Q: The target is ribosome-binding factor A from Desulfobulbaceae bacterium A2: MAQDLHIDFNLPGLERPASARPKRVAEAVRRELAMLLLRRVQDPRLQHLGISRVEMSSDLRCARIFYALPPEADARAVRRGLERAKGFFRRQVAERLGLRYAPELIFQQDSSLEESARMAQLLSEISEELGRKEQE

The starting design is an 89-residue minibinder: SKELELLYELYILFFERMSIQYDVEKNKDKLTKEELKEYYKELKEIYKELKEILEESKHKRIREETKRQMKKVKKLMKEVKELYKKVSQ

Predicted structure:
């Protein structure tokens, strides 16, 4: 069980160290988006991208979302899929994290991290393998 | 589908480690003792969860990648611990 790993952001008014809170919110956003992409999003263009990091503005109104793709992925199709799903992501993030305002999400491809691209490719290959076996 | 759920967990834990690693690399001179201590605690939890994946998965590639990620987490834990010692204040 992973019950000991979460940070409880359901108590956002507990304190206000501005420099620490954007970092904690950014990590919570990253986790939520990663979970949504893996478990709730049905768009096949978005099935195997990974969220490598999130940068939050100090007022928590904007989140820059860095994502990684497998090498063979269609980056333009992914960007279109992300923009189409942006409203859904904004609502889920604000609701789950108890934010007063849904942050604006800016998606940016993180092509500088080979390790992230390799992991995204591994996820894609194994997920396809496991899905194919269940259908047979 | 149990193997698929373990794969998803592995994927999430990989990016949790990467997020910490990125912050450590970018802000090494700016991290406080308290932040380093918290990162070390988070990495210990990631390692524990990876170990549970390794114990539960029977899929060869998932097991191999989990072992690789466990090594990367241990390496980062050592780095964070060394930085903690250097930030004596």
């Amino acid at each position: 069980m992973a019950q000991d790993l979460h940070i409880d952001f359901n108590l956002p008014g507990l304190e206000r160290p501005a420099s620490a809170r954007p970092k904690r919110v950014a990590e919570a956003v990253r986790r939520e988006l990663a979970m949504l992409l893996l478990r709730r999003v049905q768009d096949p263009r978005l099935q195997h991208l990974g969220i490598s990091r999130v940068e939050m503005s100090s007022d928590l109104r904007c989140a820059r979302i860095f994502y990684a793709l497998p090498p063979e992925a269609d980056a333009r199709a992914v960007r279109r899929g992300l923009e189409r799903a942006k409203g859904f992501f904004r609502r889920q993030v604000a609701e789950r994290l108890g934010l007063r305002y849904a942050p604006e999400l800016i998606f940016q491809q993180d092509s500088s991290l080979e390790e992230s691209a390799r992991m995204a490719q591994l996820l894609s290959e194994i997920s396809e393998e496991l899905g194919r076996k269940e259908q047979e | 589908s149990k193997e698929l759920e373990l794969l998803y967990e592995l994927y999430i834990l990989f990016f949790e480690r990467m997020s910490i690693q990125y912050d450590v690399e970018k802000n090494k001179d700016k991290l406080t003792k308290e932040e380093l201590k918290e990162y070390y605690k988070e990495l210990k939890e990631i390692y524990k969860e990876l170990k549970e994946i390794l114990e539960e998965s029977k899929h060869k590639r998932i097991r191999e990648e989990t072992k690789r990620q466990m090594k990367k987490v241990k390496k980062l834990m050592k780095e964070v611990k060394e930085l903690y010692k250097k930030v004596s204040q």

How does it sit?

A: Binder helix 1 does most of the touching: Leu4, Leu7, Tyr8, Tyr11, Ile12 and Phe14 cover a largely nonpolar target surface including Leu38, Met119, Leu123 and Leu130. Helix 3 adds packing and salt bridges. All structures and binding outcomes here are predicted, not measured.

Q: Suppose the binder takes phenylalanine 14 to histidine and glutamate 34 to aspartate. What happens to binding?

A: It probably weakens, so the start remains the reference, the design to beat. Phe14 lies against target Glu115, Ser116 and Met119, while Glu34 has no steady partner. The mutant cannot be placed reliably, leaving the cause unclear.

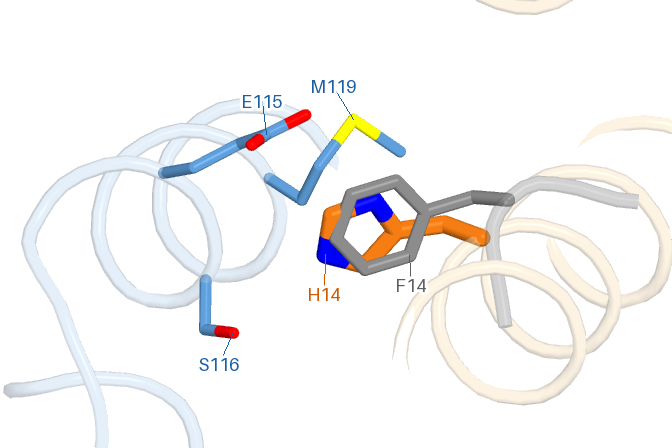
Phenylalanine 14 to histidine, old side chain gray and new orange, with target Glu115, Ser116 and Met119 in blue. In every panel, a dashed line is a polar contact in that particular model; the text follows the consensus of the predictions, so the two can differ.

Q: Would a mutant with phenylalanine 15 to glycine and glutamate 34 to aspartate beat the reference?

A: Most likely, yes, and it becomes the reference. The ring's contacts with target Gly50, Ile51, Ser52 and Ser116 go, while binder Ile12 gains a backbone hydrogen bond to target Arg30. Removing bulk may let the helix resettle, though Asp34, off the interface, could contribute.

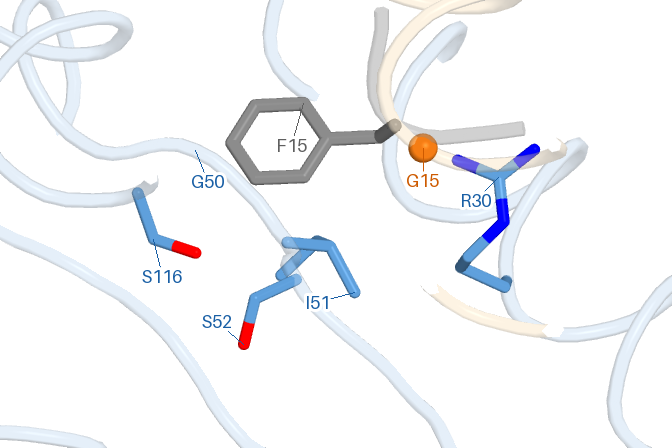
Phenylalanine 15 to glycine, with target Arg30, Gly50, Ile51, Ser52 and Ser116.

Q: How does binding shift with glutamate 5 to threonine and glutamate 38 to methionine?

A: It likely weakens. Neutral Thr5 cannot keep the salt bridge to target Arg39, and binder Tyr8 stops resting against that arginine, which may explain the loss. Met38 finds no steady partner.

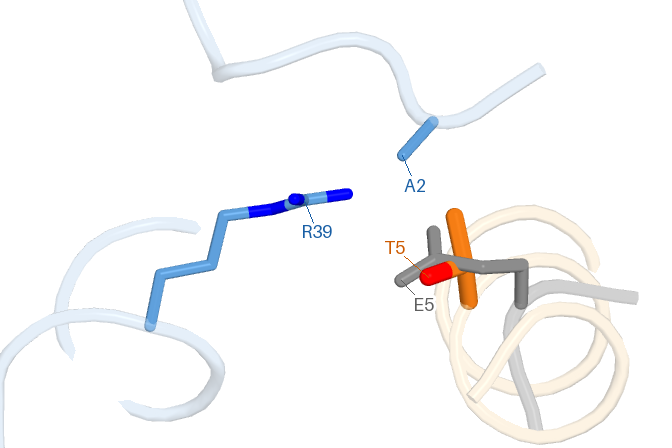
Glutamate 5 to threonine, with target Ala2 and Arg39.

Q: Suppose glutamate 5 to aspartate comes with tyrosine 8 to valine. What happens?

A: Binding probably weakens. Asp5 keeps the salt bridge but sits near the like-charged target Glu136. Val8 reaches only target Leu38, losing tyrosine's hydrogen bond there and its contact with Arg39 and Leu123. Either edit could be responsible.

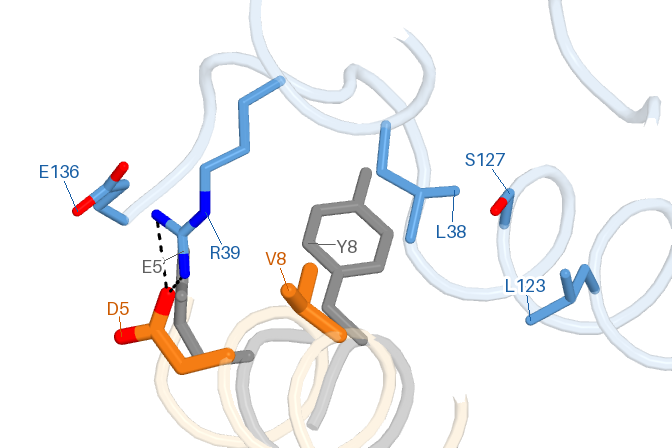
Tyrosine 8 to valine and glutamate 5 to aspartate, with target Leu38, Arg39, Leu123 and Glu136.

Q: Assuming tyrosine 11 to valine and glutamate 16 to threonine are built in, does that beat the reference?

A: Most likely, yes, and both carry forward. Val11 keeps the nonpolar contact with target Met119 and Leu123. Thr16 trades a salt bridge to target Arg31 for hydrogen bonds to Glu27, Arg30 and Arg31, plausibly also relieving repulsion from Glu27.

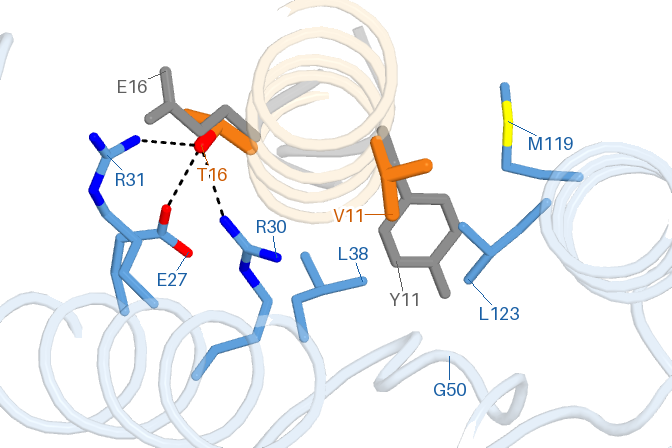
Tyrosine 11 to valine and glutamate 16 to threonine, with target Glu27, Arg30, Arg31, Met119 and Leu123.

Q: How would binding shift with serine 1 to proline and tyrosine 39 to glutamate?

A: It probably stays level, so the reference stands. Pro1 loses serine's hydrogen bonding to target Glu134, and Glu39 loses a glancing touch on target Lys23. Those contacts appear to matter little.

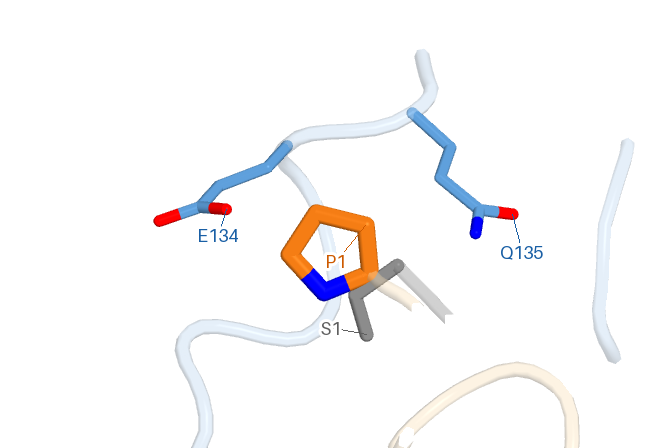
Serine 1 to proline, with target Glu134 and Gln135.

Q: Suppose the edits are serine 1 to asparagine and tyrosine 22 to aspartate?

A: Binding probably weakens. Asn1 only grazes target Glu134. Asp22 gives up the ring's packing against target Arg53, and binder Lys26 now sits near that like charge. Since proline also loses serine's bonds without evident cost, position 22 is the likelier cause.

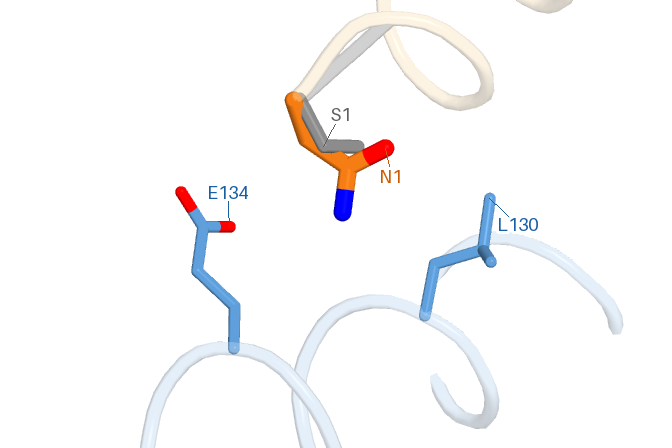
Serine 1 to asparagine, with target Leu130 and Glu134.

Q: Would glutamate 3 to aspartate plus methionine 18 to valine beat the reference?

A: Most likely, yes, and this becomes the reference. Both shorter side chains touch more lightly: Asp3 brushes target Leu130, and Val18 skims target Ser52, Leu113, Glu115 and Ser116. The contacts don't explain the gain.

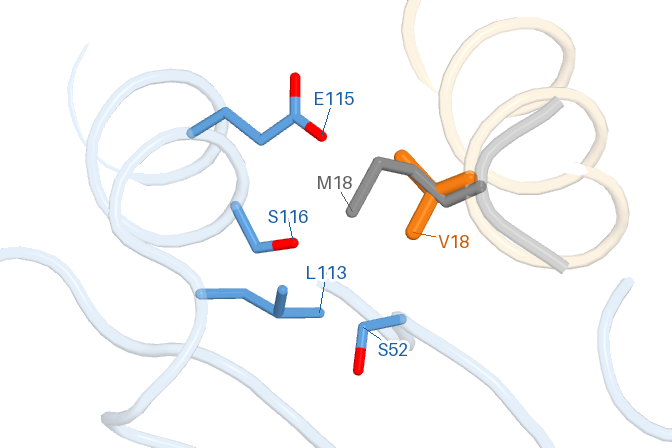
Methionine 18 to valine, with target Ser52, Leu113, Glu115 and Ser116.

Q: How does binding respond to isoleucine 12 to phenylalanine and arginine 17 to tyrosine?

A: It likely weakens. Phe12 meets target Ala34 but leaves Met35 and Leu38, and Tyr17 loses the salt bridge to target Glu115. Binder Thr16 also loses hydrogen bonds, suggesting a disturbed local fit.

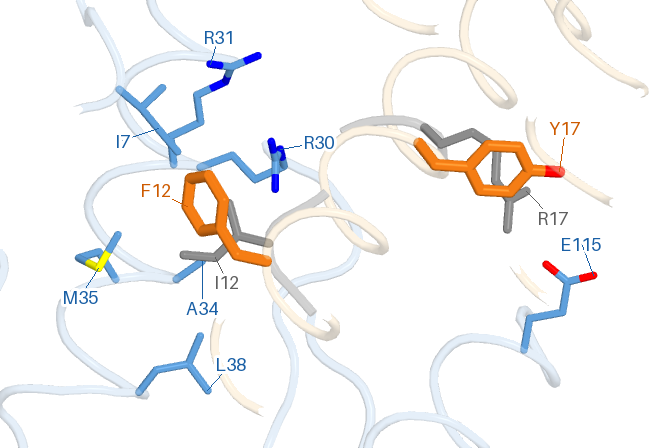
Isoleucine 12 to phenylalanine and arginine 17 to tyrosine, with target Arg31, Ala34, Met35, Leu38 and Glu115.

Q: Suppose valine 11 to methionine and threonine 16 to glutamine go in. What happens?

A: Probably little change, and neither is kept. Met11 covers target Met119 and Leu123 as valine does. Gln16 still touches target Glu27 but lacks threonine's hydrogen bonds, so avoiding a negative charge here may matter more than making those bonds.

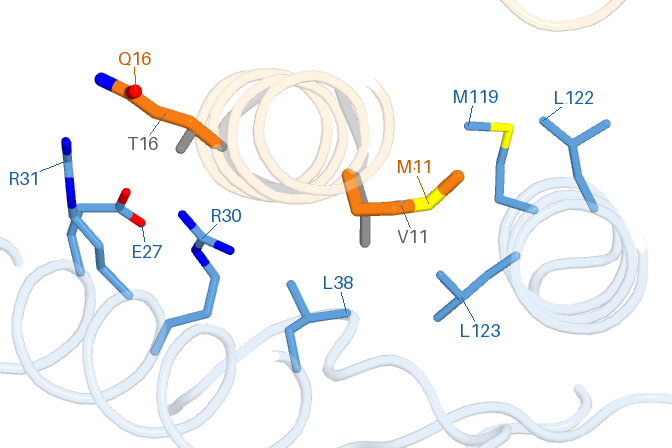
Threonine 16 to glutamine and valine 11 to methionine, with target Glu27, Arg30, Arg31, Met119 and Leu123.

Q: Would phenylalanine 14 to histidine alone beat the reference?

A: Probably not; they come out even, and Phe14 stays. His14 keeps the contact with target Met119, so those with Glu115 and Ser116 seem dispensable here. The earlier setback with this edit may reflect the different surrounding sequence.

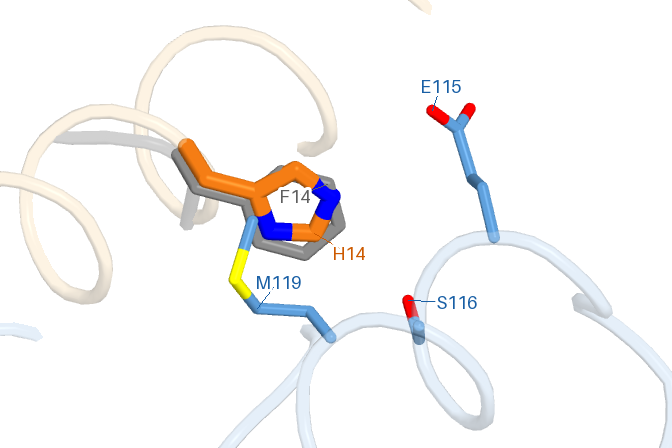
Phenylalanine 14 to histidine, with target Glu115, Ser116 and Met119.

Q: How does binding shift with tyrosine 8 to tryptophan and arginine 17 to histidine?

A: It likely weakens sharply. Trp8 loses target Leu123, His17 loses the salt bridge to target Glu115, and binder Glu5 parts from target Arg39. The bulkier ring may disrupt that pairing, but the edits' shares cannot be separated.

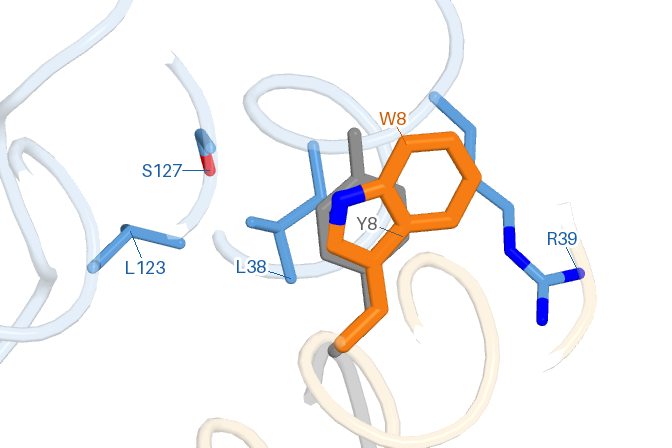
Tyrosine 8 to tryptophan, with target Leu38, Arg39, Leu123 and Ser127.

Q: Suppose leucine 13 to asparagine is the only edit?

A: Binding likely improves, and Asn13 joins the reference. Neither side chain touches the target steadily, so although the gain belongs to this edit, the contacts offer no reason for it.

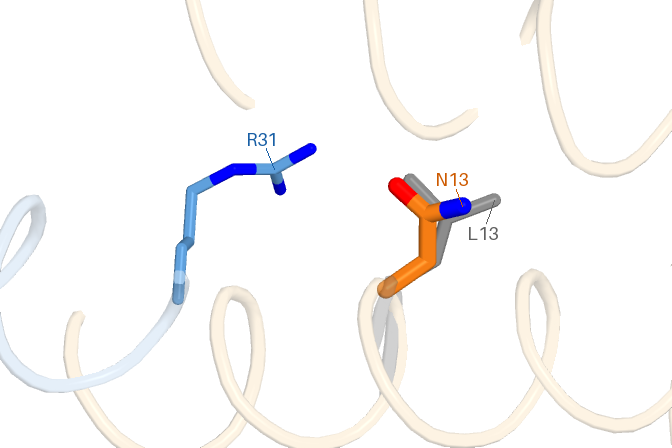
Leucine 13 to asparagine, with target Arg31.

Q: Assuming a mutant has glutamate 35 to isoleucine and glutamate 42 to phenylalanine, does it beat the reference?

A: Most likely, yes, and both are kept. On binder helix 2, Ile35 swaps a salt bridge with target Lys23 for packing against Ala18, Ser19, Ala20 and Lys23. Phe42 lies against target Arg24 and Glu27, where glutamate had no steady contact. Long charged side chains have carbon stretches that nonpolar groups can cover, which plausibly helps. Binder Asn13 also gains a hydrogen bond to target Arg31.

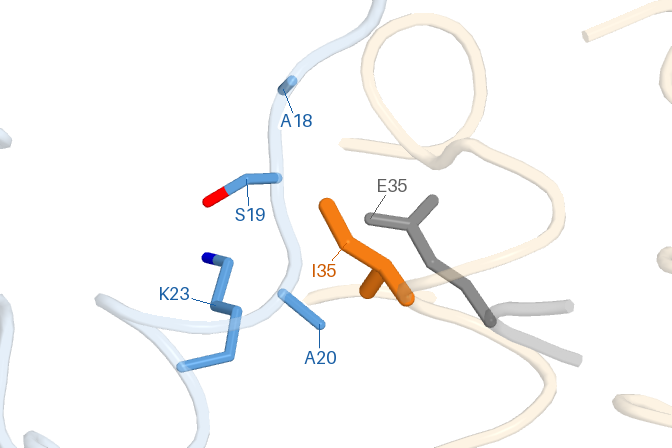
Glutamate 35 to isoleucine, with target Ala18, Ser19, Ala20 and Lys23.

Q: How would binding shift with tyrosine 8 to phenylalanine and histidine 59 to methionine?

A: It probably doesn't, so the reference stands. Phe8 keeps target Leu38, Arg39 and Leu123, suggesting the ring matters more than the hydroxyl. In a binder loop, Met59 replaces a hydrogen bond to target Glu129 with packing against Glu129 and Leu130.

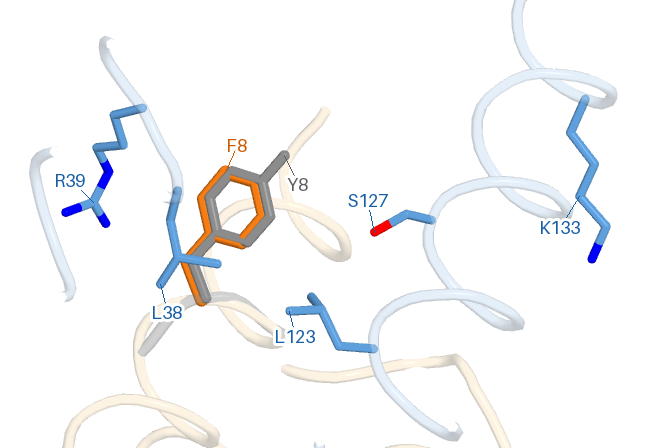
Tyrosine 8 to phenylalanine, with target Leu38, Arg39 and Leu123.

Q: Suppose the binder takes leucine 4 to phenylalanine and isoleucine 12 to asparagine. What happens?

A: Binding probably weakens greatly. Phe4 keeps leucine's partners and adds target Glu134. Polar Asn12 hydrogen-bonds to target Arg30 but gives up packing against Arg31, Met35 and Leu38. That loss seems the likelier cause, though neither edit is isolated.

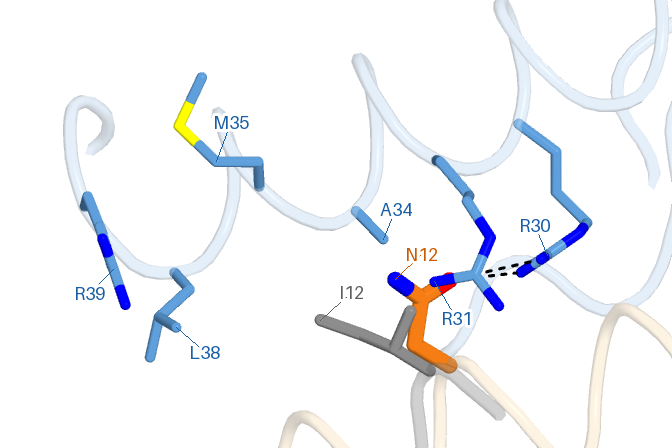
Isoleucine 12 to asparagine, with target Arg30, Arg31, Met35 and Leu38.

Q: Which design is best overall?

A: The reference carrying Asp3, Val11, Asn13, Gly15, Thr16, Val18, Asp34, Ile35 and Phe42, predicted to bind far better than the start, with a confidently modelled interface: SKDLELLYELVINFGTRVSIQYDVEKNKDKLTKDILKEYYKFLKEIYKELKEILEESKHKRIREETKRQMKKVKKLMKEVKELYKKVSQ

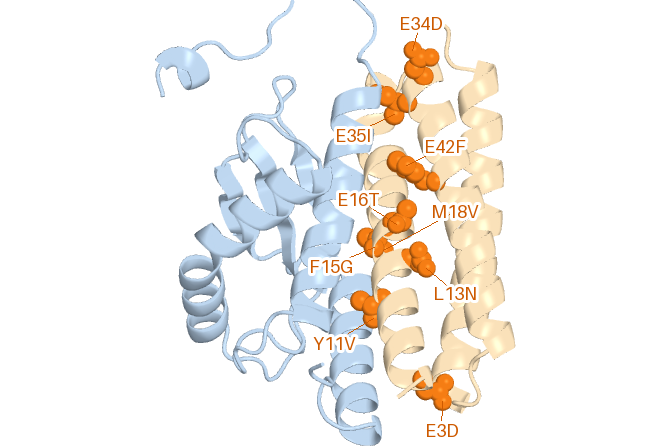
The final complex, target pale blue and binder pale orange, with side chains that differ from the start as orange spheres.

Q: What does this target want from a binder?

A: The predictions favor a nonpolar face on helix 1: tyrosine or phenylalanine at 8, isoleucine at 12 against target Met35 and Leu38, and valine or methionine at 11 against target Met119 and Leu123. They also favor small residues at 15 and 18, neutral polar ones at 13 and 16, and nonpolar ones at 35 and 42 that draw helix 2 into the interface.

Around that core, they favor keeping binder Glu5, Arg17 and Tyr22 paired with target Arg39, Glu115 and Arg53, respectively. Mutants that break those pairs fare worse, as do those with valine or tryptophan at 8, or phenylalanine or asparagine at 12. Most edits come in pairs, so these preferences for single positions remain largely inferences.